Student: The target is a Saccharomycetales pyridoxamine 5'-phosphate oxidase N-terminal domain-containing protein: MPQPEKLPESVTTLLKSTRFIHLATSYEDIPHVSLMNYTYYHKNESDYIIISTPKGTTKYDNMVHNPNVSILIHDWISAKTNSEANDSPASNRRNSLYELLANFNKNEIGRVSVTISGRAEILTHDTEKDDYLFYKSLHLNNSKIDQVQAKNYIEDDDNALILVQIHGCKVTDTDNNVVEY

The starting design is a 74-residue minibinder: SYFRRIVGNFAYVIDLARQSGNTEIAEELSKLLFRYIEVEEKGKGSKKAEKEKEKLVDKMYKLQYELVYELNRQ

Folding the sequences together gives this model.
Amino acid sequence: MPQPEKLPESVTTLLKSTRFIHLATSYEDIPHVSLMNYTYYHKNESDYIIISTPKGTTKYDNMVHNPNVSILIHDWISAKTNSEANDSPASNRRNSLYELLANFNKNEIGRVSVTISGRAEILTHDTEKDDYLFYKSLHLNNSKIDQVQAKNYIEDDDNALILVQIHGCKVTDTDNNVVEY
Amino acid sequence: SYFRRIVGNFAYVIDLARQSGNTEIAEELSKLLFRYIEVEEKGKGSKKAEKEKEKLVDKMYKLQYELVYELNRQ
């Protein structure tokens, strides 16, 4: 039986609500993992991740040679209370935030971790101008960065625009239930 | 809920900024996040409160983008 091509709603909801991913790339059996800003885009039956990365980085070189990537996302809330630092106004504000987060963790049920498999395509202005401009515009609009940041992080020729087509995912919840799609 | 997701996301980003030595980003995010929480609690769902929350979230995402990019300059 062929695998379902649609991502489950829990995954698409998570992709719309977070702003960075953990991107795994590899070449010659040597893996690399990095934290990346991204934009999620869904059109018809296809799901995409848009990222911008500096050229000449390990992740860029890996994707040039091997388009297969893995992406980790999750909605875990991390809280740590430092009881030894509770006597200052700044420490009290920080502890109040951590207490709120701890209450979220106590009450949160069905938290998920998602491993996404996908295929990376490097988009260039020279050969795929319309697609390049379209996906760049989506990423710029979603990123909510100012003009200086946009120039430096996305528009500068030292950056590459990467389109990842999602092929499937594996969803794990806090009870170790695993479902593949 | 959206409120929980925003608070959880930026609490994580604040912690990431602190761990990476980006203390100025962490401090500004903390001020914005606590203001966001205050507006949610006191605004009672008004249109003005919803608009202010949106502006605060936009500012926090700008700082998050900067932080994540700075961590990946290499």

How does it sit?

Tutor: Its first helix lies against the target's F20, L97 and F104, and its second also touches L97. The third runs along target L35 to N37 and reaches I145 and Y153. All structures and binding outcomes here come from computation, not experiment.

Student: Take binder replacements A11→S and R18→K. A11 rests on target L97, and R18 lies against the like-charged target R94.

Tutor: The mutant ranks about the same, so neither stays. S11 touches target L101, and K18 hydrogen-bonds to target Y98, without evident benefit.

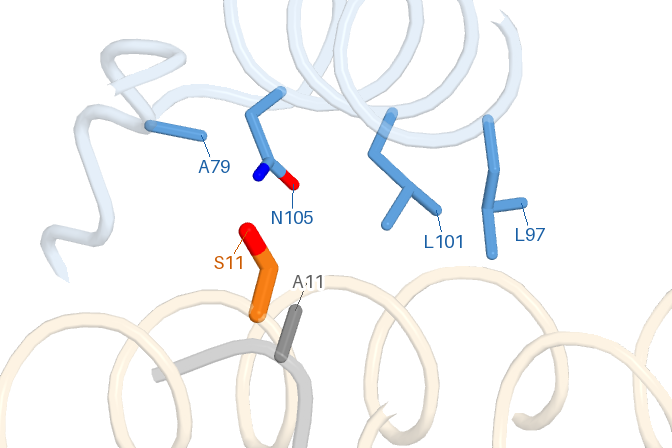
A11→S near target L97 and L101, with the old side chain gray, the new one orange and target residues blue. The close-ups each come from a single predicted structure, whose polar contacts are dashed; the description keeps to bonds found in a majority of the models.

Student: What about Y65→F with E66→I? Y65 sits among target N37, S143, I145, Y153 and I154 and hydrogen-bonds to H139. E66 grazes target Q149 and Y153.

Tutor: The modelled interface improves, and this becomes the working design. F65 loses the H139 bond but keeps the packing and a backbone bond to N37. I66 settles against Q149 and Y153, and binder E70 gains a hydrogen bond to Y153. Added nonpolar contact may help, though neither replacement can be credited alone.

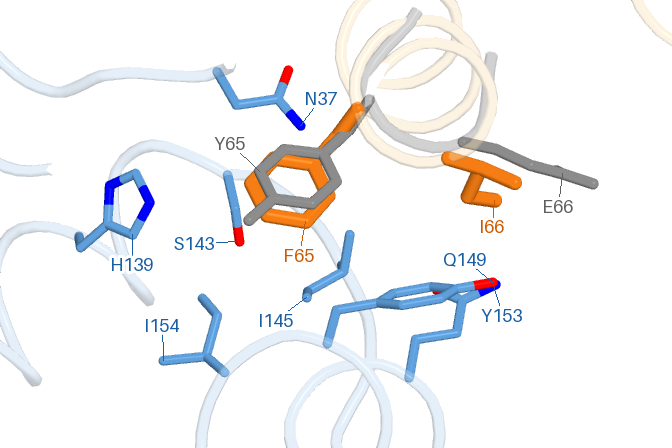
Y65→F and E66→I among target N37, H139, I145, Q149 and Y153.

Student: And F34→E, where the ring leans on target R93 and L97?

Tutor: Predicted binding holds level, and F34 stays. The glutamate leaves L97 and forms a salt bridge with R93, perhaps an even trade.

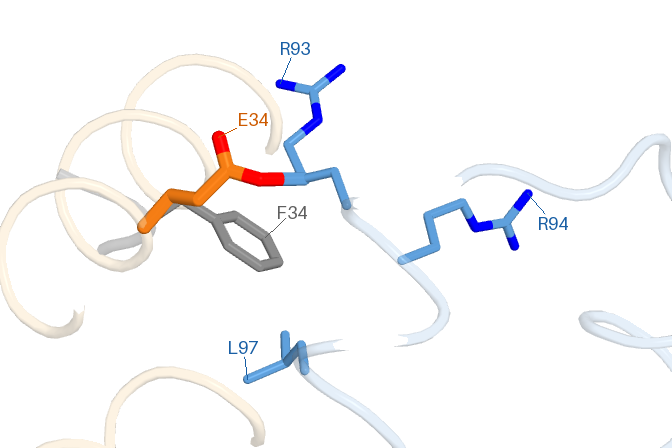
F34→E beside target R93 and L97.

Student: V68 touches target L35, M36 and N37. What does V68→I do?

Tutor: It is predicted to bind more tightly and joins the working design. Isoleucine keeps those neighbors and also reaches target F20, so its extra carbon probably fills a nonpolar gap.

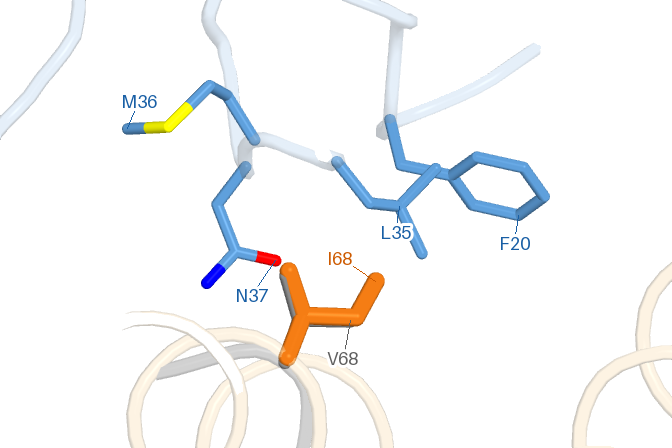
V68→I against target F20, L35, M36 and N37.

Student: How about S30→K with F34→Y? S30 skims target R93, while F34 contacts R93 and L97.

Tutor: The ranking hardly moves, so both are dropped. K30 only brushes target D87, and Y34 still rests on L97. Neither seems to add a substantial contact.

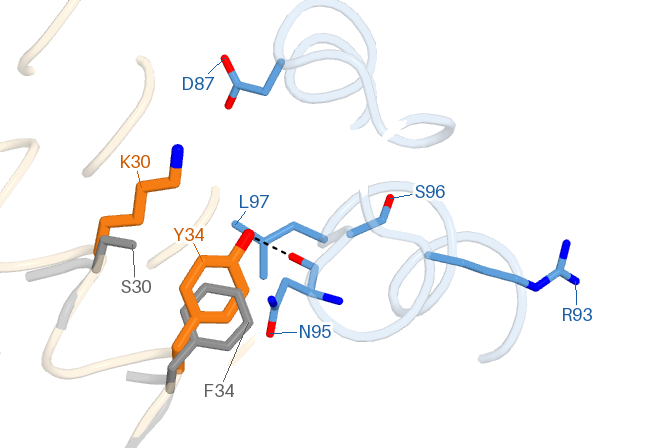
S30→K and F34→Y near target D87, R93 and L97.

Student: R4 lies on target F104 and forms a salt bridge with E108. What happens with R4→F?

Tutor: Predicted binding is essentially unchanged, and R4 remains. The ring keeps the F104 contact without the salt bridge, suggesting that this charge pair is dispensable.

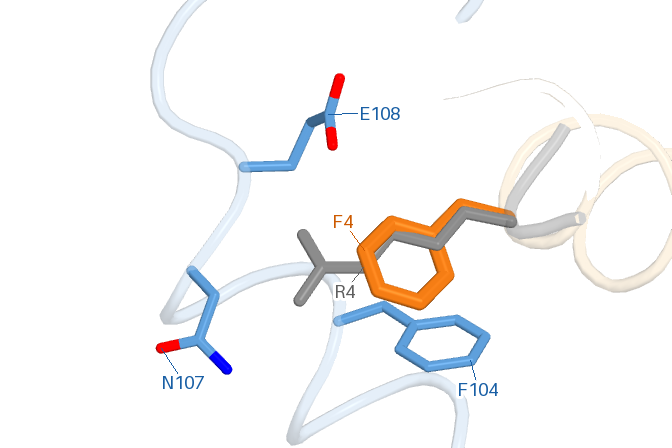
R4→F beside target F104 and E108.

Student: Consider L33→E with E70→R. L33 touches target L97, and E70 hydrogen-bonds to target Y153.

Tutor: The modelled interface deteriorates, and the pair is discarded. E33 only grazes target R94 and Y98, while R70 finds no lasting partner. Losing either the nonpolar contact or the hydrogen bond could be responsible.

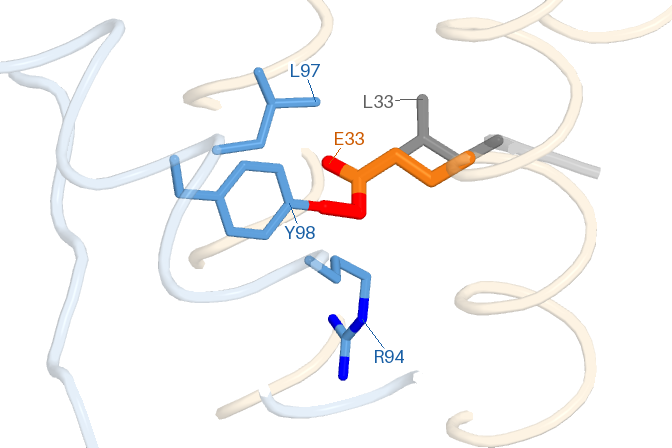
L33→E near target R94, L97 and Y98.

Student: What of R18→Q with F65→Y? R18 is near target R94, and F65 occupies the site around target I145 and Y153.

Tutor: It ranks much as before and is not kept. Q18 makes no persistent contact, and Y65 restores the hydrogen bond to target H139. Unless the effects cancel, neither that bond nor relieving the charge repulsion matters much.

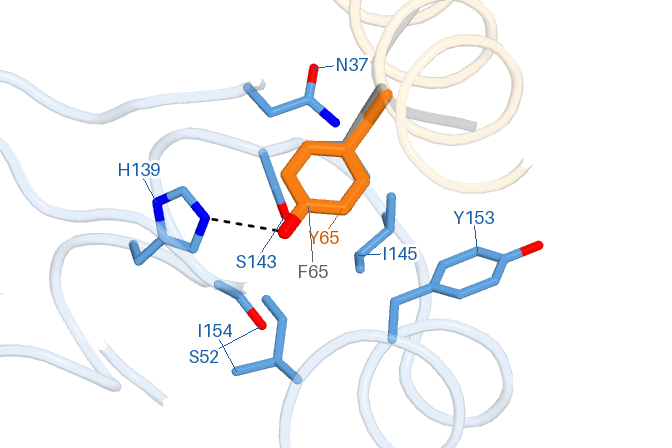
F65→Y among target N37, H139, I145 and Y153.

Student: Y61 hydrogen-bonds to target R19 and lies against both R19 and K144. How does Y61→D fare?

Tutor: Predicted binding is stronger, so D61 is carried forward. It forms a salt bridge with R19 and still touches K144. A small acid plausibly suits these positive neighbors better than a bulky ring. Binder I6 and N9 also come into contact with R19, and N9 with target F20.

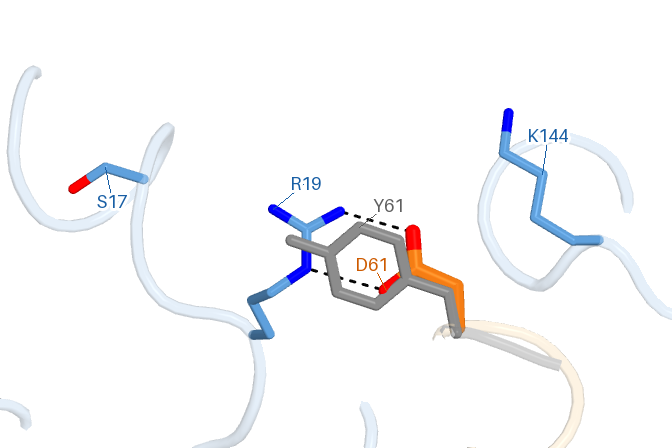
Y61→D near target R19 and K144.

Student: Now V7→M with I66→F? V7 contacts target F104, and I66 contacts target Y153.

Tutor: This mutant ranks worse and is set aside. M7 spreads over target L100, L101 and F104, and F66 stays on Y153. Elsewhere, binder A11 loses target L101 and binder D58 loses target K144. The added bulk may disturb the fit, but the contacts do not settle the cause.

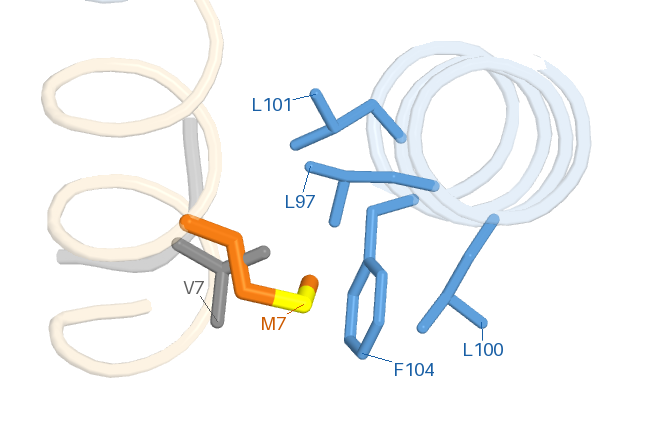
V7→M near target L100, L101 and F104.

Student: And N9→E, at that contact with target R19 and F20?

Tutor: It is predicted to bind more weakly, so N9 stays. E9 touches target T18 and R19 and hydrogen-bonds to the R19 backbone, but leaves F20 and makes no salt bridge. A longer, charged side chain may fit poorly here.

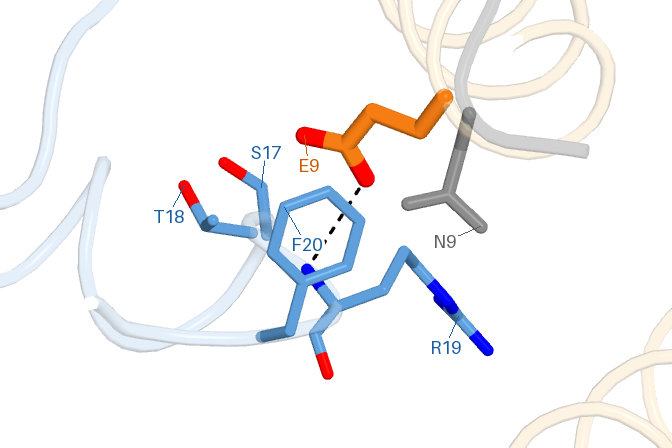
N9→E beside target T18, R19 and F20.

Student: A11 now touches target L97 and L101. What about A11→L?

Tutor: There is no clear change in rank, and alanine is retained. Leucine adds target Y98, but binder R5 loses target S17 and binder V7 loses target F104. These shifts may offset each other.

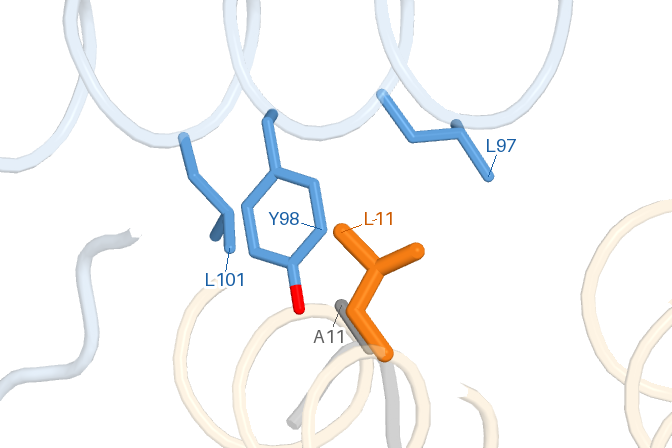
A11→L among target L97, Y98 and L101.

Student: What does F34→E do in the present working design, with F34 still on target R93 and L97?

Tutor: Once again predicted binding is about equal, and F34 remains. A salt bridge to R93 replaces the packing, so this position appears to accept either chemistry.

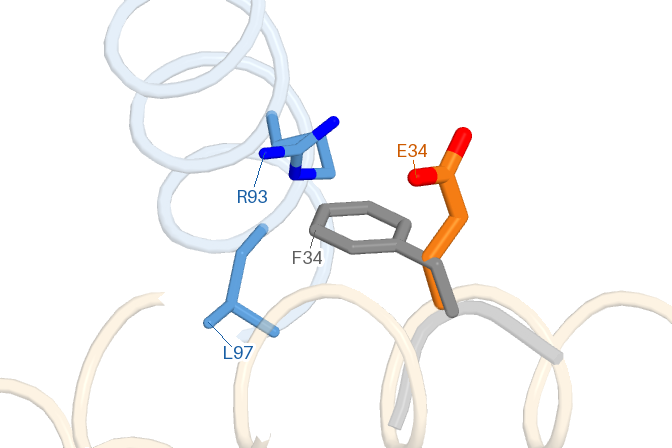
F34→E next to target R93 and L97.

Student: Take N9→M with I68→V. N9 meets target R19 and F20, and I68 meets target F20 and L35 to N37.

Tutor: Predicted binding weakens, and neither is adopted. M9 keeps the same partners, whereas V68 no longer reaches F20. That agrees with the earlier advantage of isoleucine, although methionine could share the blame.

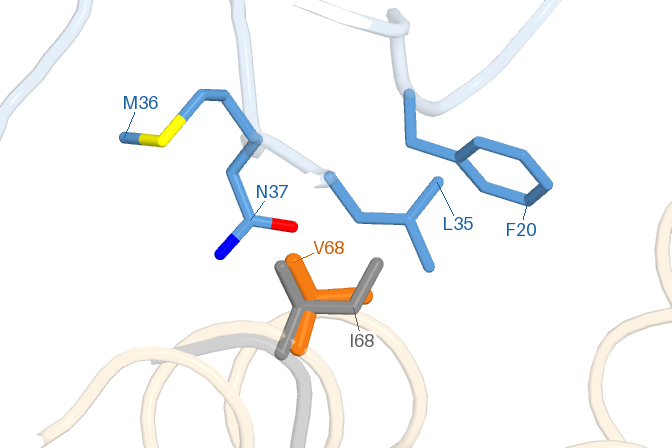
I68→V near target F20, L35, M36 and N37.

Student: How about K62→A with E70→D? K62 lies against target K144 and I145, and E70 hydrogen-bonds to target Y153.

Tutor: The mutant ranks better and becomes the working design. A62 keeps both contacts without placing a positive charge beside K144. D70 keeps the hydrogen bond and also packs against Y153, while binder Y69 gains target S52 and T53. Less repulsion, a closer fit or both could explain the gain.

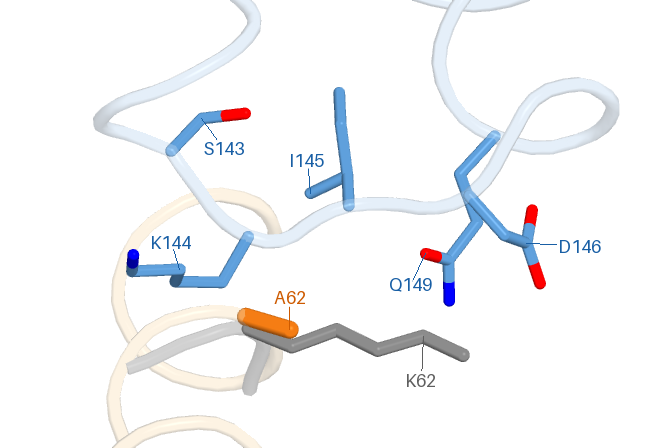
K62→A near target K144 and I145.

Student: And D70→Q, given that bond and packing with target Y153?

Tutor: The modelled interface deteriorates, so D70 stays. Glutamine scarcely reaches Y153, binder Y69 loses S52 and T53, and binder R73 loses a hydrogen bond to the backbone of target N152. A short acid seems to seat this end of the helix better.

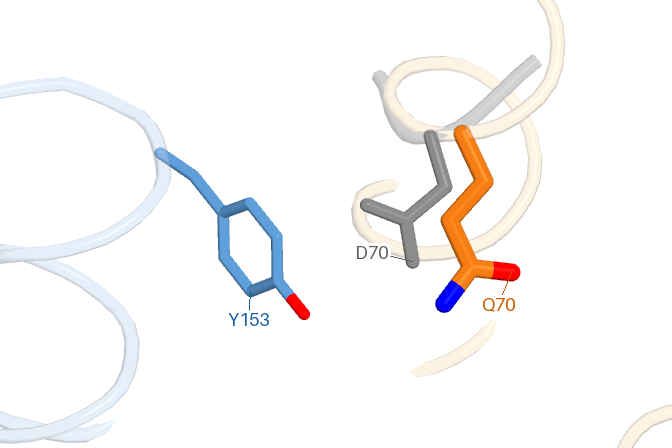
D70→Q beside target Y153.

Student: Which design is best overall?

Tutor: The one carrying Y61→D, K62→A, Y65→F, E66→I, V68→I and E70→D, all in the third helix. It ranks far better than the start, and its interface is confidently predicted.

Its sequence is: SYFRRIVGNFAYVIDLARQSGNTEIAEELSKLLFRYIEVEEKGKGSKKAEKEKEKLVDKMDALQFILIYDLNRQ

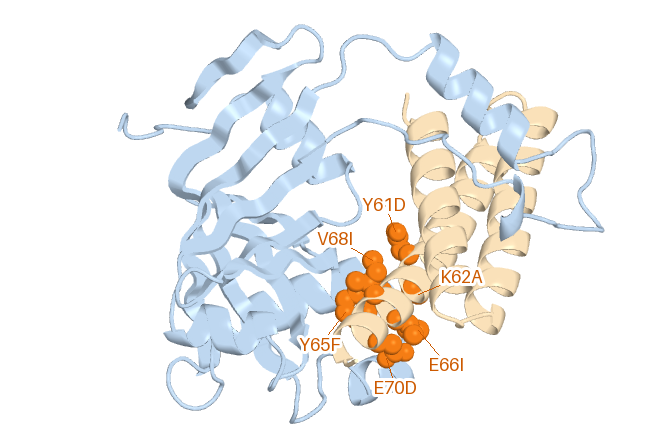
The final complex, with the target pale blue, the binder pale orange and side chains that differ from the start as orange spheres.

Student: So what does this target want from a binder?

Tutor: The predictions favor a snug third helix. That means an aromatic ring at binder position 65 near target I145 and Y153, isoleucine at 68 to reach target F20, and aspartates at 61 and 70, facing target R19 and Y153. Alanine at 62 and isoleucine at 66 belong to the best combination, though neither is isolated.

The first two helices cover target L97, L101 and F104, with binder positions 4, 11 and 34 tolerating the alternatives tried. Avoid glutamate at 9, glutamine at 70 and shrinking 68 to valine. The pairs L33→E with E70→R and V7→M with I66→F are also disfavored. An added salt bridge or a larger side chain does not by itself ensure stronger predicted binding.